# Shaping a nanobody against a PadR family regulator

We begin with a nanobody set against a PadR family transcriptional regulator from Halobacteria.

The target sequence: MFELTGFQRDLLYVIASLDRPSGQAVKELFEEDVGEVNHGRLYPNLDTLVNRSLVSKGQLDRRTNYYEITEEGLELLRERRAWENRMVEFLD

The starting nanobody: QVQLQESGGGLVQPGGSLRLSCAASGDVSSIFRMGWYRQSPGKQRELVATIFSDGIAAHVYSVKGRFTISRENAKNAWYLQMNSLKPEDTGVYYCHAKLRSGTRSWGQGTQVTVSS

Co-folded model of the target and the binder:
Amino acid sequence: MFELTGFQRDLLYVIASLDRPSGQAVKELFEEDVGEVNHGRLYPNLDTLVNRSLVSKGQLDRRTNYYEITEEGLELLRERRAWENRMVEFLD
Amino acid sequence: QVQLQESGGGLVQPGGSLRLSCAASGDVSSIFRMGWYRQSPGKQRELVATIFSDGIAAHVYSVKGRFTISRENAKNAWYLQMNSLKPEDTGVYYCHAKLRSGTRSWGQGTQVTVSS
């Protein structure tokens, strides 16, 4: 296990689903399907994903950063999905 | 309250283009976020693109490089330019507004069909 919390994994999925989202975009999409998240929980966890090289961070403009899943992040999600499929194959 | 009206849907061949329009009326100053969702048969309504209150746009990955959301504040309108359309883009497209109150407003939907 790569020490990701469920919240961090959900964030990783949200980032992967969007084209270079800002932190605000990640927050709002996450809240559509999962639940409310405040600024103080969101950004430290985005920073954790960046520090672990699962997400890269760049600038959209002088005031706004974007996030993008890395190849390592994609591989983590592929491994998780493979594991889930083995554990609960009967759901398909 | 805010009322939303879509236009621009239709039947198009793969590789084609469509431009969807959404006009907002009513209490338009209460709009916090604006965007487009779509719904394929048997699936949940899903985000396609949105413009956040800071003016930054976001698009889902599956439409990267093909769809562009834009807005025209003077007309209280936003648009979805859809290029390089694929059969999997088929669905009912809804314009969407999230109000500062947290309430959501939806258009009636416009059918987009991409078929060879």

Numbering runs sequentially along each chain, with no antibody scheme. All the structures and outcomes we discuss are computed predictions, not measurements.

How does the binder sit? Its Arg33, in CDR1, forms salt bridges with Glu28 and Glu32 on a target helix, and its Arg104, in CDR3, also pairs with Glu32. From CDR2, Phe52 rests on target Ala25 and Glu28, and Ile56 on target Thr64, while framework Leu47 covers target Leu29. Nearby, binder His59 and Tyr61 make backbone hydrogen bonds with target Asp19 and Ser17, respectively, and binder Lys64 lies against that same aspartate.

## Facing the acidic helix

Our first candidate is R33K+F52D, and its predicted hold on the target is far weaker. The mutations replace both the arginine bridging the target glutamates and the ring lying on the helix, and no reliable binding arrangement emerges. An aspartate near target Glu28 may be repelled, but we cannot separate the two changes.

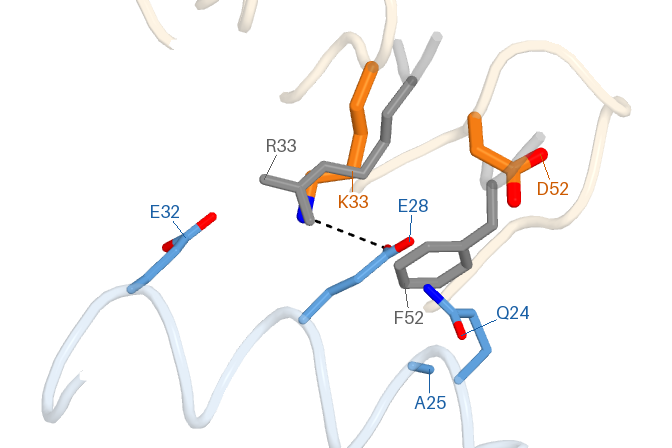
R33K+F52D, with old side chains in gray, new ones in orange, and target Gln24, Ala25, Glu28 and Glu32 in blue. Each close-up shows one of several predicted models, with close polar atoms joined by dashes; some don't hold up in repeat predictions, and the text doesn't count them.

If we make A58D in CDR2 instead, binding is likely to be far poorer. The alanine only grazes target Ala25, yet with aspartate the binder cannot be placed dependably. Perhaps a negative charge is unwelcome so near target Asp19.

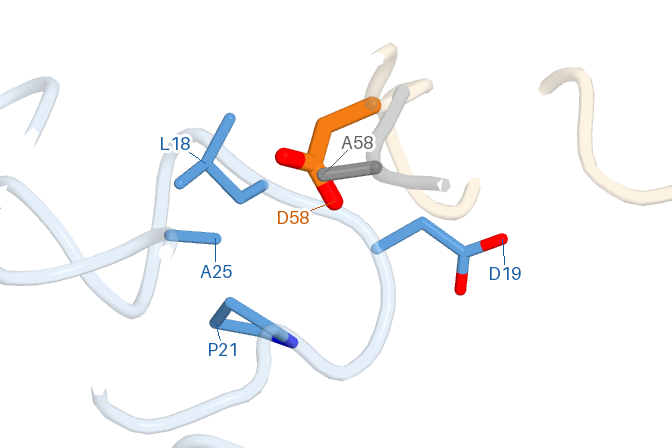
A58D beside target Leu18, Asp19, Pro21 and Ala25.

The predicted effect of F52K alone is a large reduction in binding. With the ring over target Ala25 and Glu28 gone, no convincing complex appears. Positive charge might seem suited to an acidic helix, but this spot apparently needs a broad surface for packing.

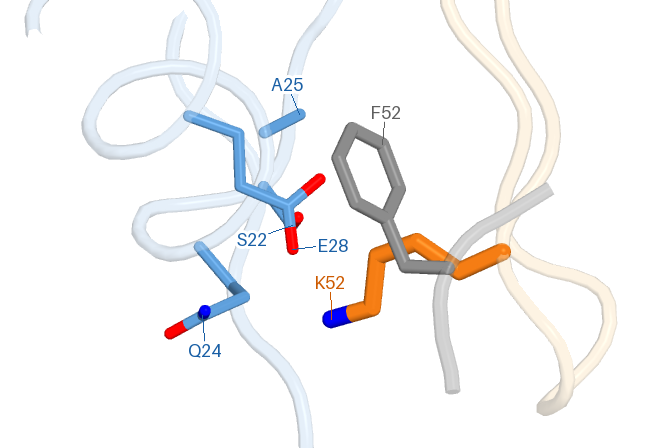
F52K beside target Ser22, Gln24, Ala25 and Glu28.

## The CDR1 and CDR2 margins

With F32K+M34E installed in CDR1, we expect a superior binder. Binder Phe32 only brushes target Glu28, its lysine replacement has no lasting contact, and position 34 has none before or after. Binder Ser53 does gain a hydrogen bond to target Gln24, so the benefit may be indirect. We carry both mutations forward.

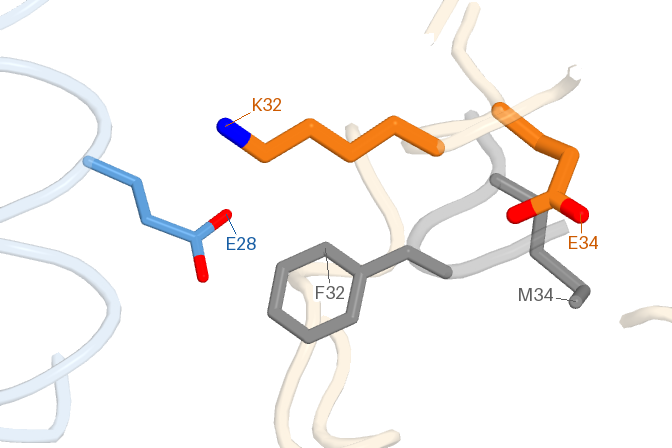
F32K+M34E, shown with target Glu28.

In terms of predicted binding, A58Q is on par with the best design so far. Alanine here leans on target Leu18, whereas glutamine reaches target Pro21 and Ala25. Meanwhile binder Arg33 loses its packing against target Glu28. This looks like an even trade, and alanine stays.

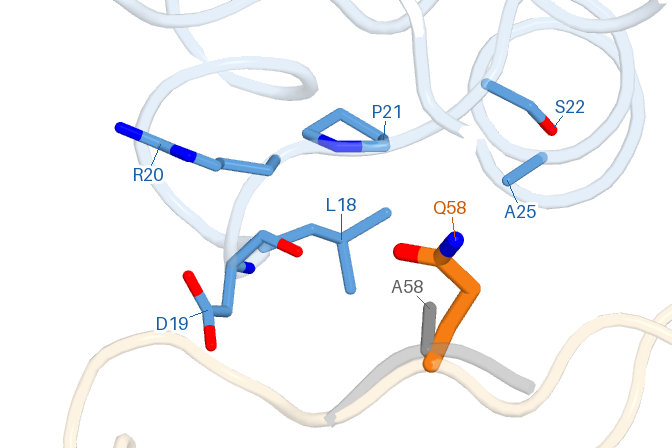
A58Q among target Leu18, Asp19, Pro21 and Ala25.

In the D54T+S101D variant, the modelled hold is stronger. Binder Asp54 hydrogen-bonds to target Ser22 and touches Gln24; threonine keeps neither contact, and position 101 in CDR3 has no steady partner either way. Elsewhere, binder Tyr37 gains a hydrogen bond to target Glu32, and binder Leu47 settles onto target Leu29. Against that, binder Ser53 loses its bonds to target Gln24 and Glu28, and binder Arg33 its packing on Glu28. The nanobody may be reseating along the helix, though neither mutation can take sole credit. We keep both.

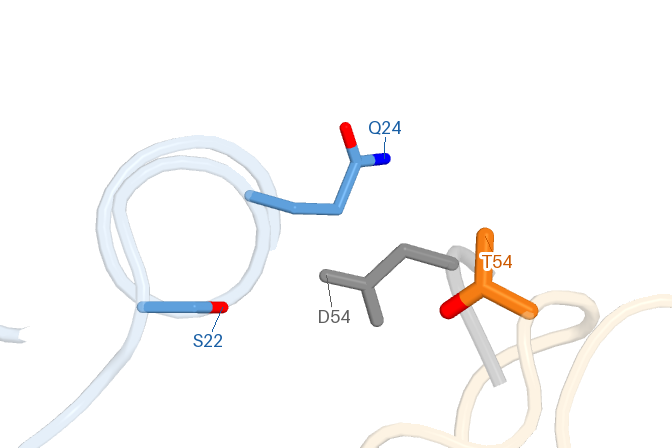
D54T beside target Ser22 and Gln24.

## Along the helix and its neighboring loop

If R33S+K98N is made next, binding is likely to be much poorer. Serine and the new CDR3 asparagine each hydrogen-bond to target Glu32, which binder Lys98 hardly reached. But the Arg33 salt bridges vanish, and binder Arg104 and Tyr37 let go of Glu32. Extra packing by binder Phe52 and Ile56 apparently cannot make up for the lost charge pairing.

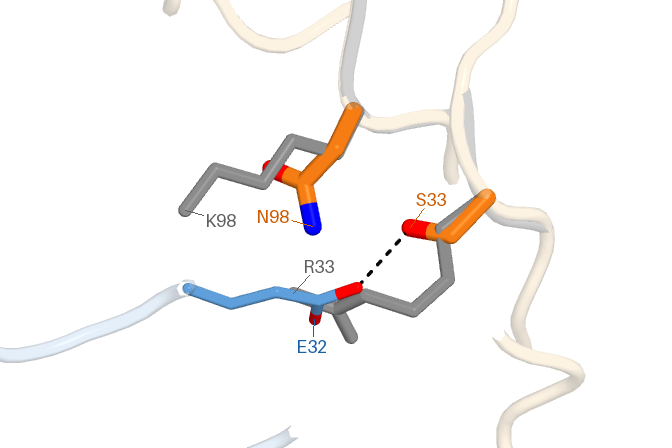
R33S+K98N near target Glu32, with the old binder laid onto the new pose.

Judged against the best design so far, F52L reduces computed binding. Leucine still covers target Ala25 and Glu28 but misses Gln24, and binder Tyr37 loses its bond to target Glu32. Binder Ser53 and Thr54 pick up contacts, yet the flat aromatic ring seems to fit this helix better than a smaller, branched side chain.

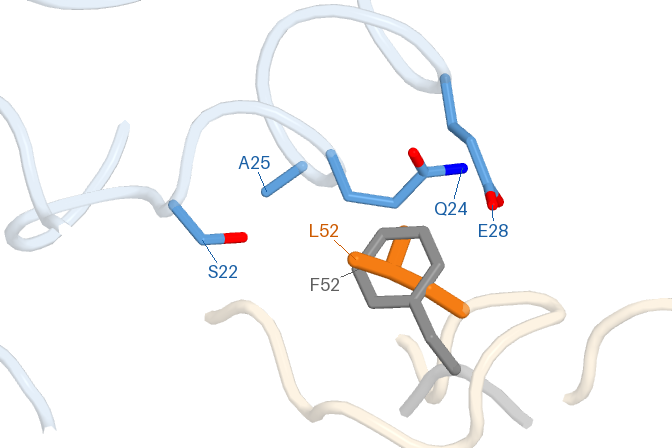
F52L beside target Ser22, Gln24, Ala25 and Glu28.

With F52W+K98R installed, we predict a roughly equivalent binder. Tryptophan spans target Gln24, Ala25 and Glu28 as phenylalanine does, adding a hydrogen bond to Glu28. Arginine, like the lysine before it, merely skims target Glu32. A larger ring therefore looks acceptable, but we retain neither mutation.

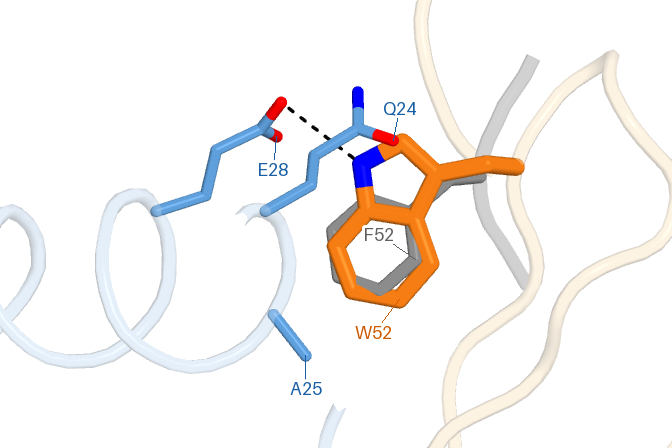
F52W beside target Gln24, Ala25 and Glu28.

A58Q, now in this newer background, is again expected to match the best design so far. Alanine lightly touches target Ala25 and Leu29, while glutamine nestles against target Leu18, Pro21 and Ala25 and bonds to the Asp19 backbone. The cost of burying a flexible polar group may cancel those gains, and alanine remains.

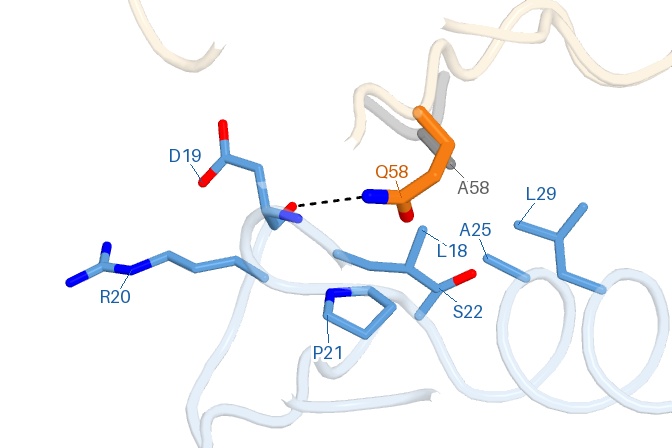
A58Q among target Leu18, Asp19, Pro21, Ala25 and Leu29.

In the R33K+K98R variant, the predicted hold is far weaker. Both new side chains form salt bridges with target Glu32, but position 33 no longer pairs with target Glu28, and binder Tyr37 loses its hydrogen bond. Net charge is unchanged, which suggests that the shape and placement of the charged groups matter.

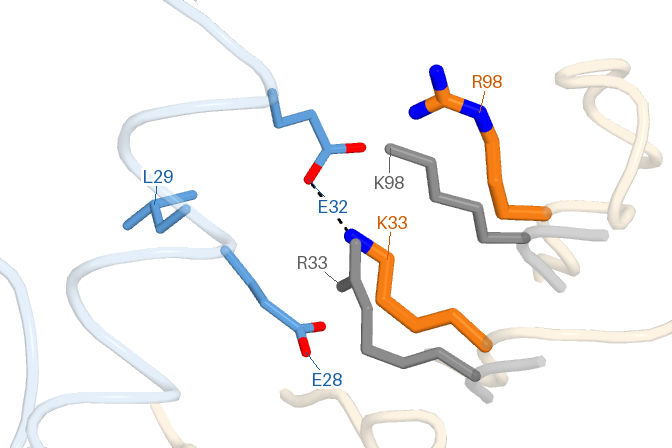
R33K+K98R beside target Glu28, Leu29 and Glu32.

## Around target Gln24 and Leu29

If we make S53D in CDR2, binding is likely to be better. Serine has no steady partner at this stage, whereas aspartate hydrogen-bonds to target Gln24. Binder Thr54 now bonds to that glutamine too, and binder Phe52 extends onto target Leu29. A carboxylate readily accepts hydrogen bonds from an amide, and these gains seem to outweigh the like charge of nearby target Glu28. This becomes the best design so far.

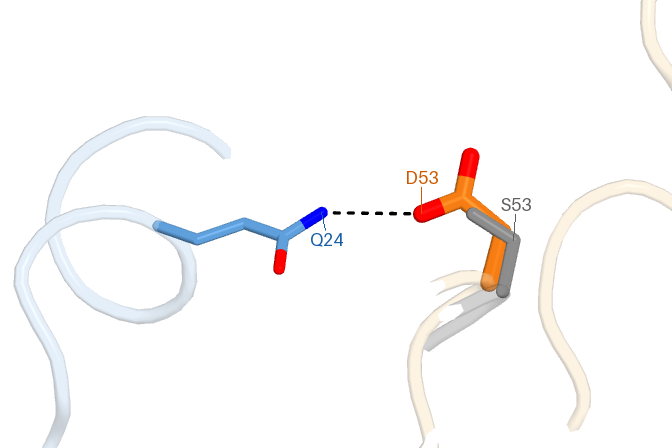
S53D beside target Gln24.

The computed effect of R33Y+F52K is a steep reduction in binding. We remove the arginine that pairs with both target glutamates, along with the ring stretching from target Gln24 to Leu29, and no trustworthy pose results. That agrees with F52K alone, so we learn little about tyrosine itself.

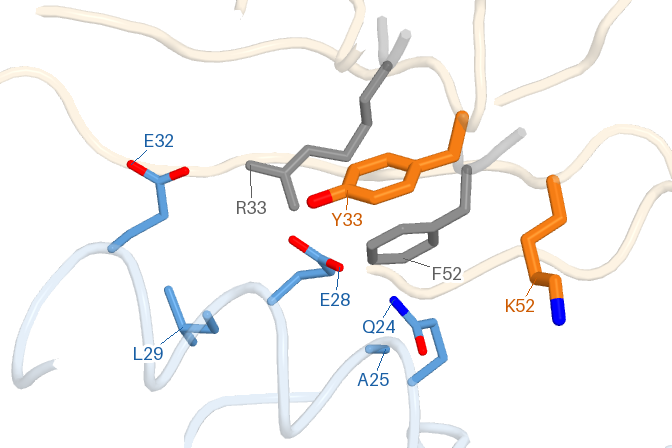
R33Y+F52K beside target Gln24, Ala25, Glu28, Leu29 and Glu32.

With R33K+D53W installed, we expect a far inferior binder. This time lysine keeps the salt bridges to target Glu28 and Glu32, so their loss cannot be the reason. Tryptophan finds no stable partner, the bonds from binder positions 53 and 54 to target Gln24 disappear, and binder Leu47 and Phe52 lift off target Leu29. Either mutation could be disturbing the fit.

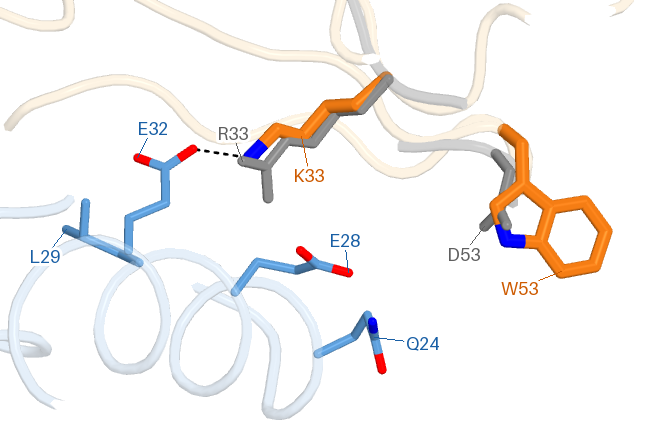
R33K+D53W beside target Gln24, Glu28, Leu29 and Glu32.

For predicted binding, T50L+I56L in CDR2 falls far below the best design so far. Position 50 loses its faint touch on target Leu29, and position 56 still grazes target Ser22 and Thr64 but no longer Leu60 or Asp61. Those marginal contacts explain little. More telling, perhaps, binder Phe52 loses target Leu29, binder Asp53 loses target Gln24, and binder Tyr61 stops packing against target Leu18.

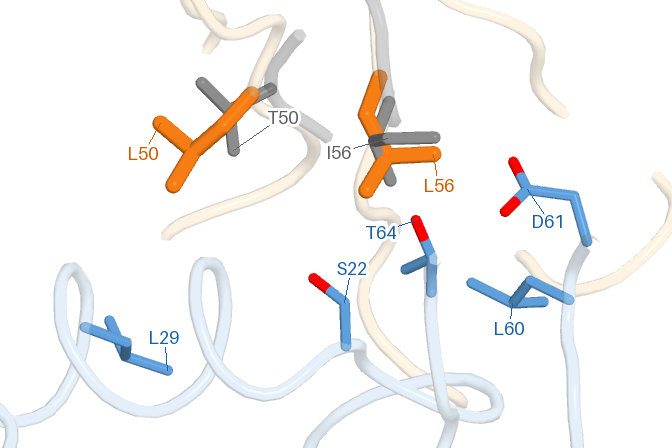
T50L+I56L among target Ser22, Leu29, Leu60, Asp61 and Thr64.

In the R33T+R104E variant, the modelled hold is much weaker. Both arginines' salt bridges are gone: threonine scarcely reaches target Glu32, and the new glutamate, plausibly repelled by it, has no steady contact. Binder Ala58 gains packing on target Leu18, but binder Leu47 leaves target Leu29, and binder Phe52 and Asp53 release target Gln24.

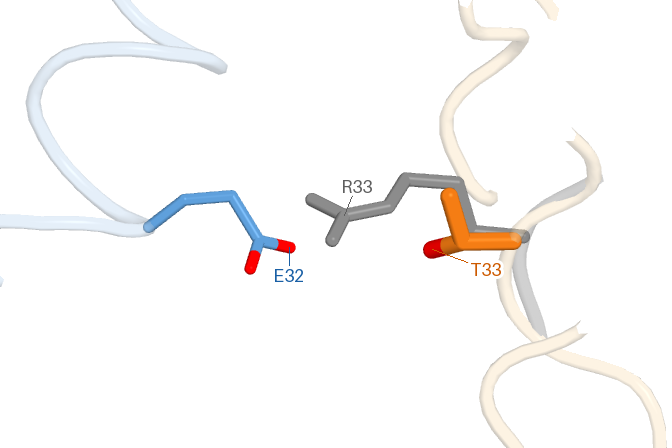
R33T near target Glu32, with the old binder laid onto the new pose.

## The interface as a whole

The best design overall carries F32K+M34E+S53D+D54T+S101D and is predicted to bind far better than our starting point, with a well-defined modelled interface.

Its sequence: QVQLQESGGGLVQPGGSLRLSCAASGDVSSIKREGWYRQSPGKQRELVATIFDTGIAAHVYSVKGRFTISRENAKNAWYLQMNSLKPEDTGVYYCHAKLRDGTRSWGQGTQVTVSS

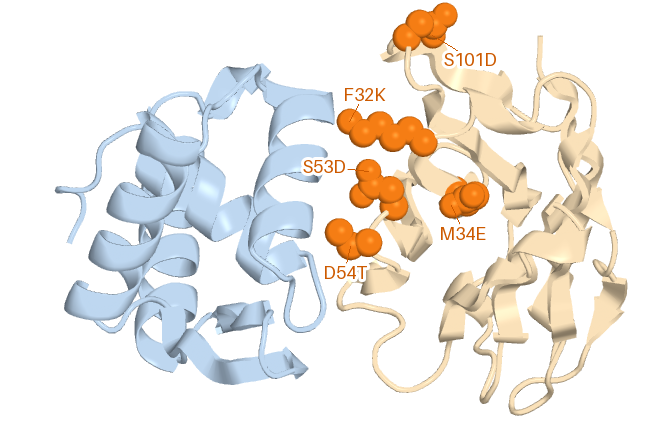
The final complex, with the target pale blue, the binder pale orange, and side chains that differ from the start as orange spheres.

So what does this target want? The predictions favor positive side chains facing its Glu28 and Glu32: arginine at binder position 33 spanning both, with Lys98 and Arg104 joining it at Glu32. They favor an aromatic ring at binder position 52 across the helix, and small hydrogen-bonding residues, Asp53 and Thr54, facing target Gln24. Binder Leu47 on target Leu29 and the backbone bonds from binder His59 and Tyr61 also support the interface, though no candidate varies them.

The predictions disfavor lysine or leucine at binder position 52 and aspartate at 58, where alanine or glutamine serves, as well as the paired leucines at 50 and 56. Every candidate replacing Arg33 fares far worse, even with lysine, although each carries a second mutation. And added contacts alone need not raise predicted binding, so we should always ask what a mutation does to the rest of the interface.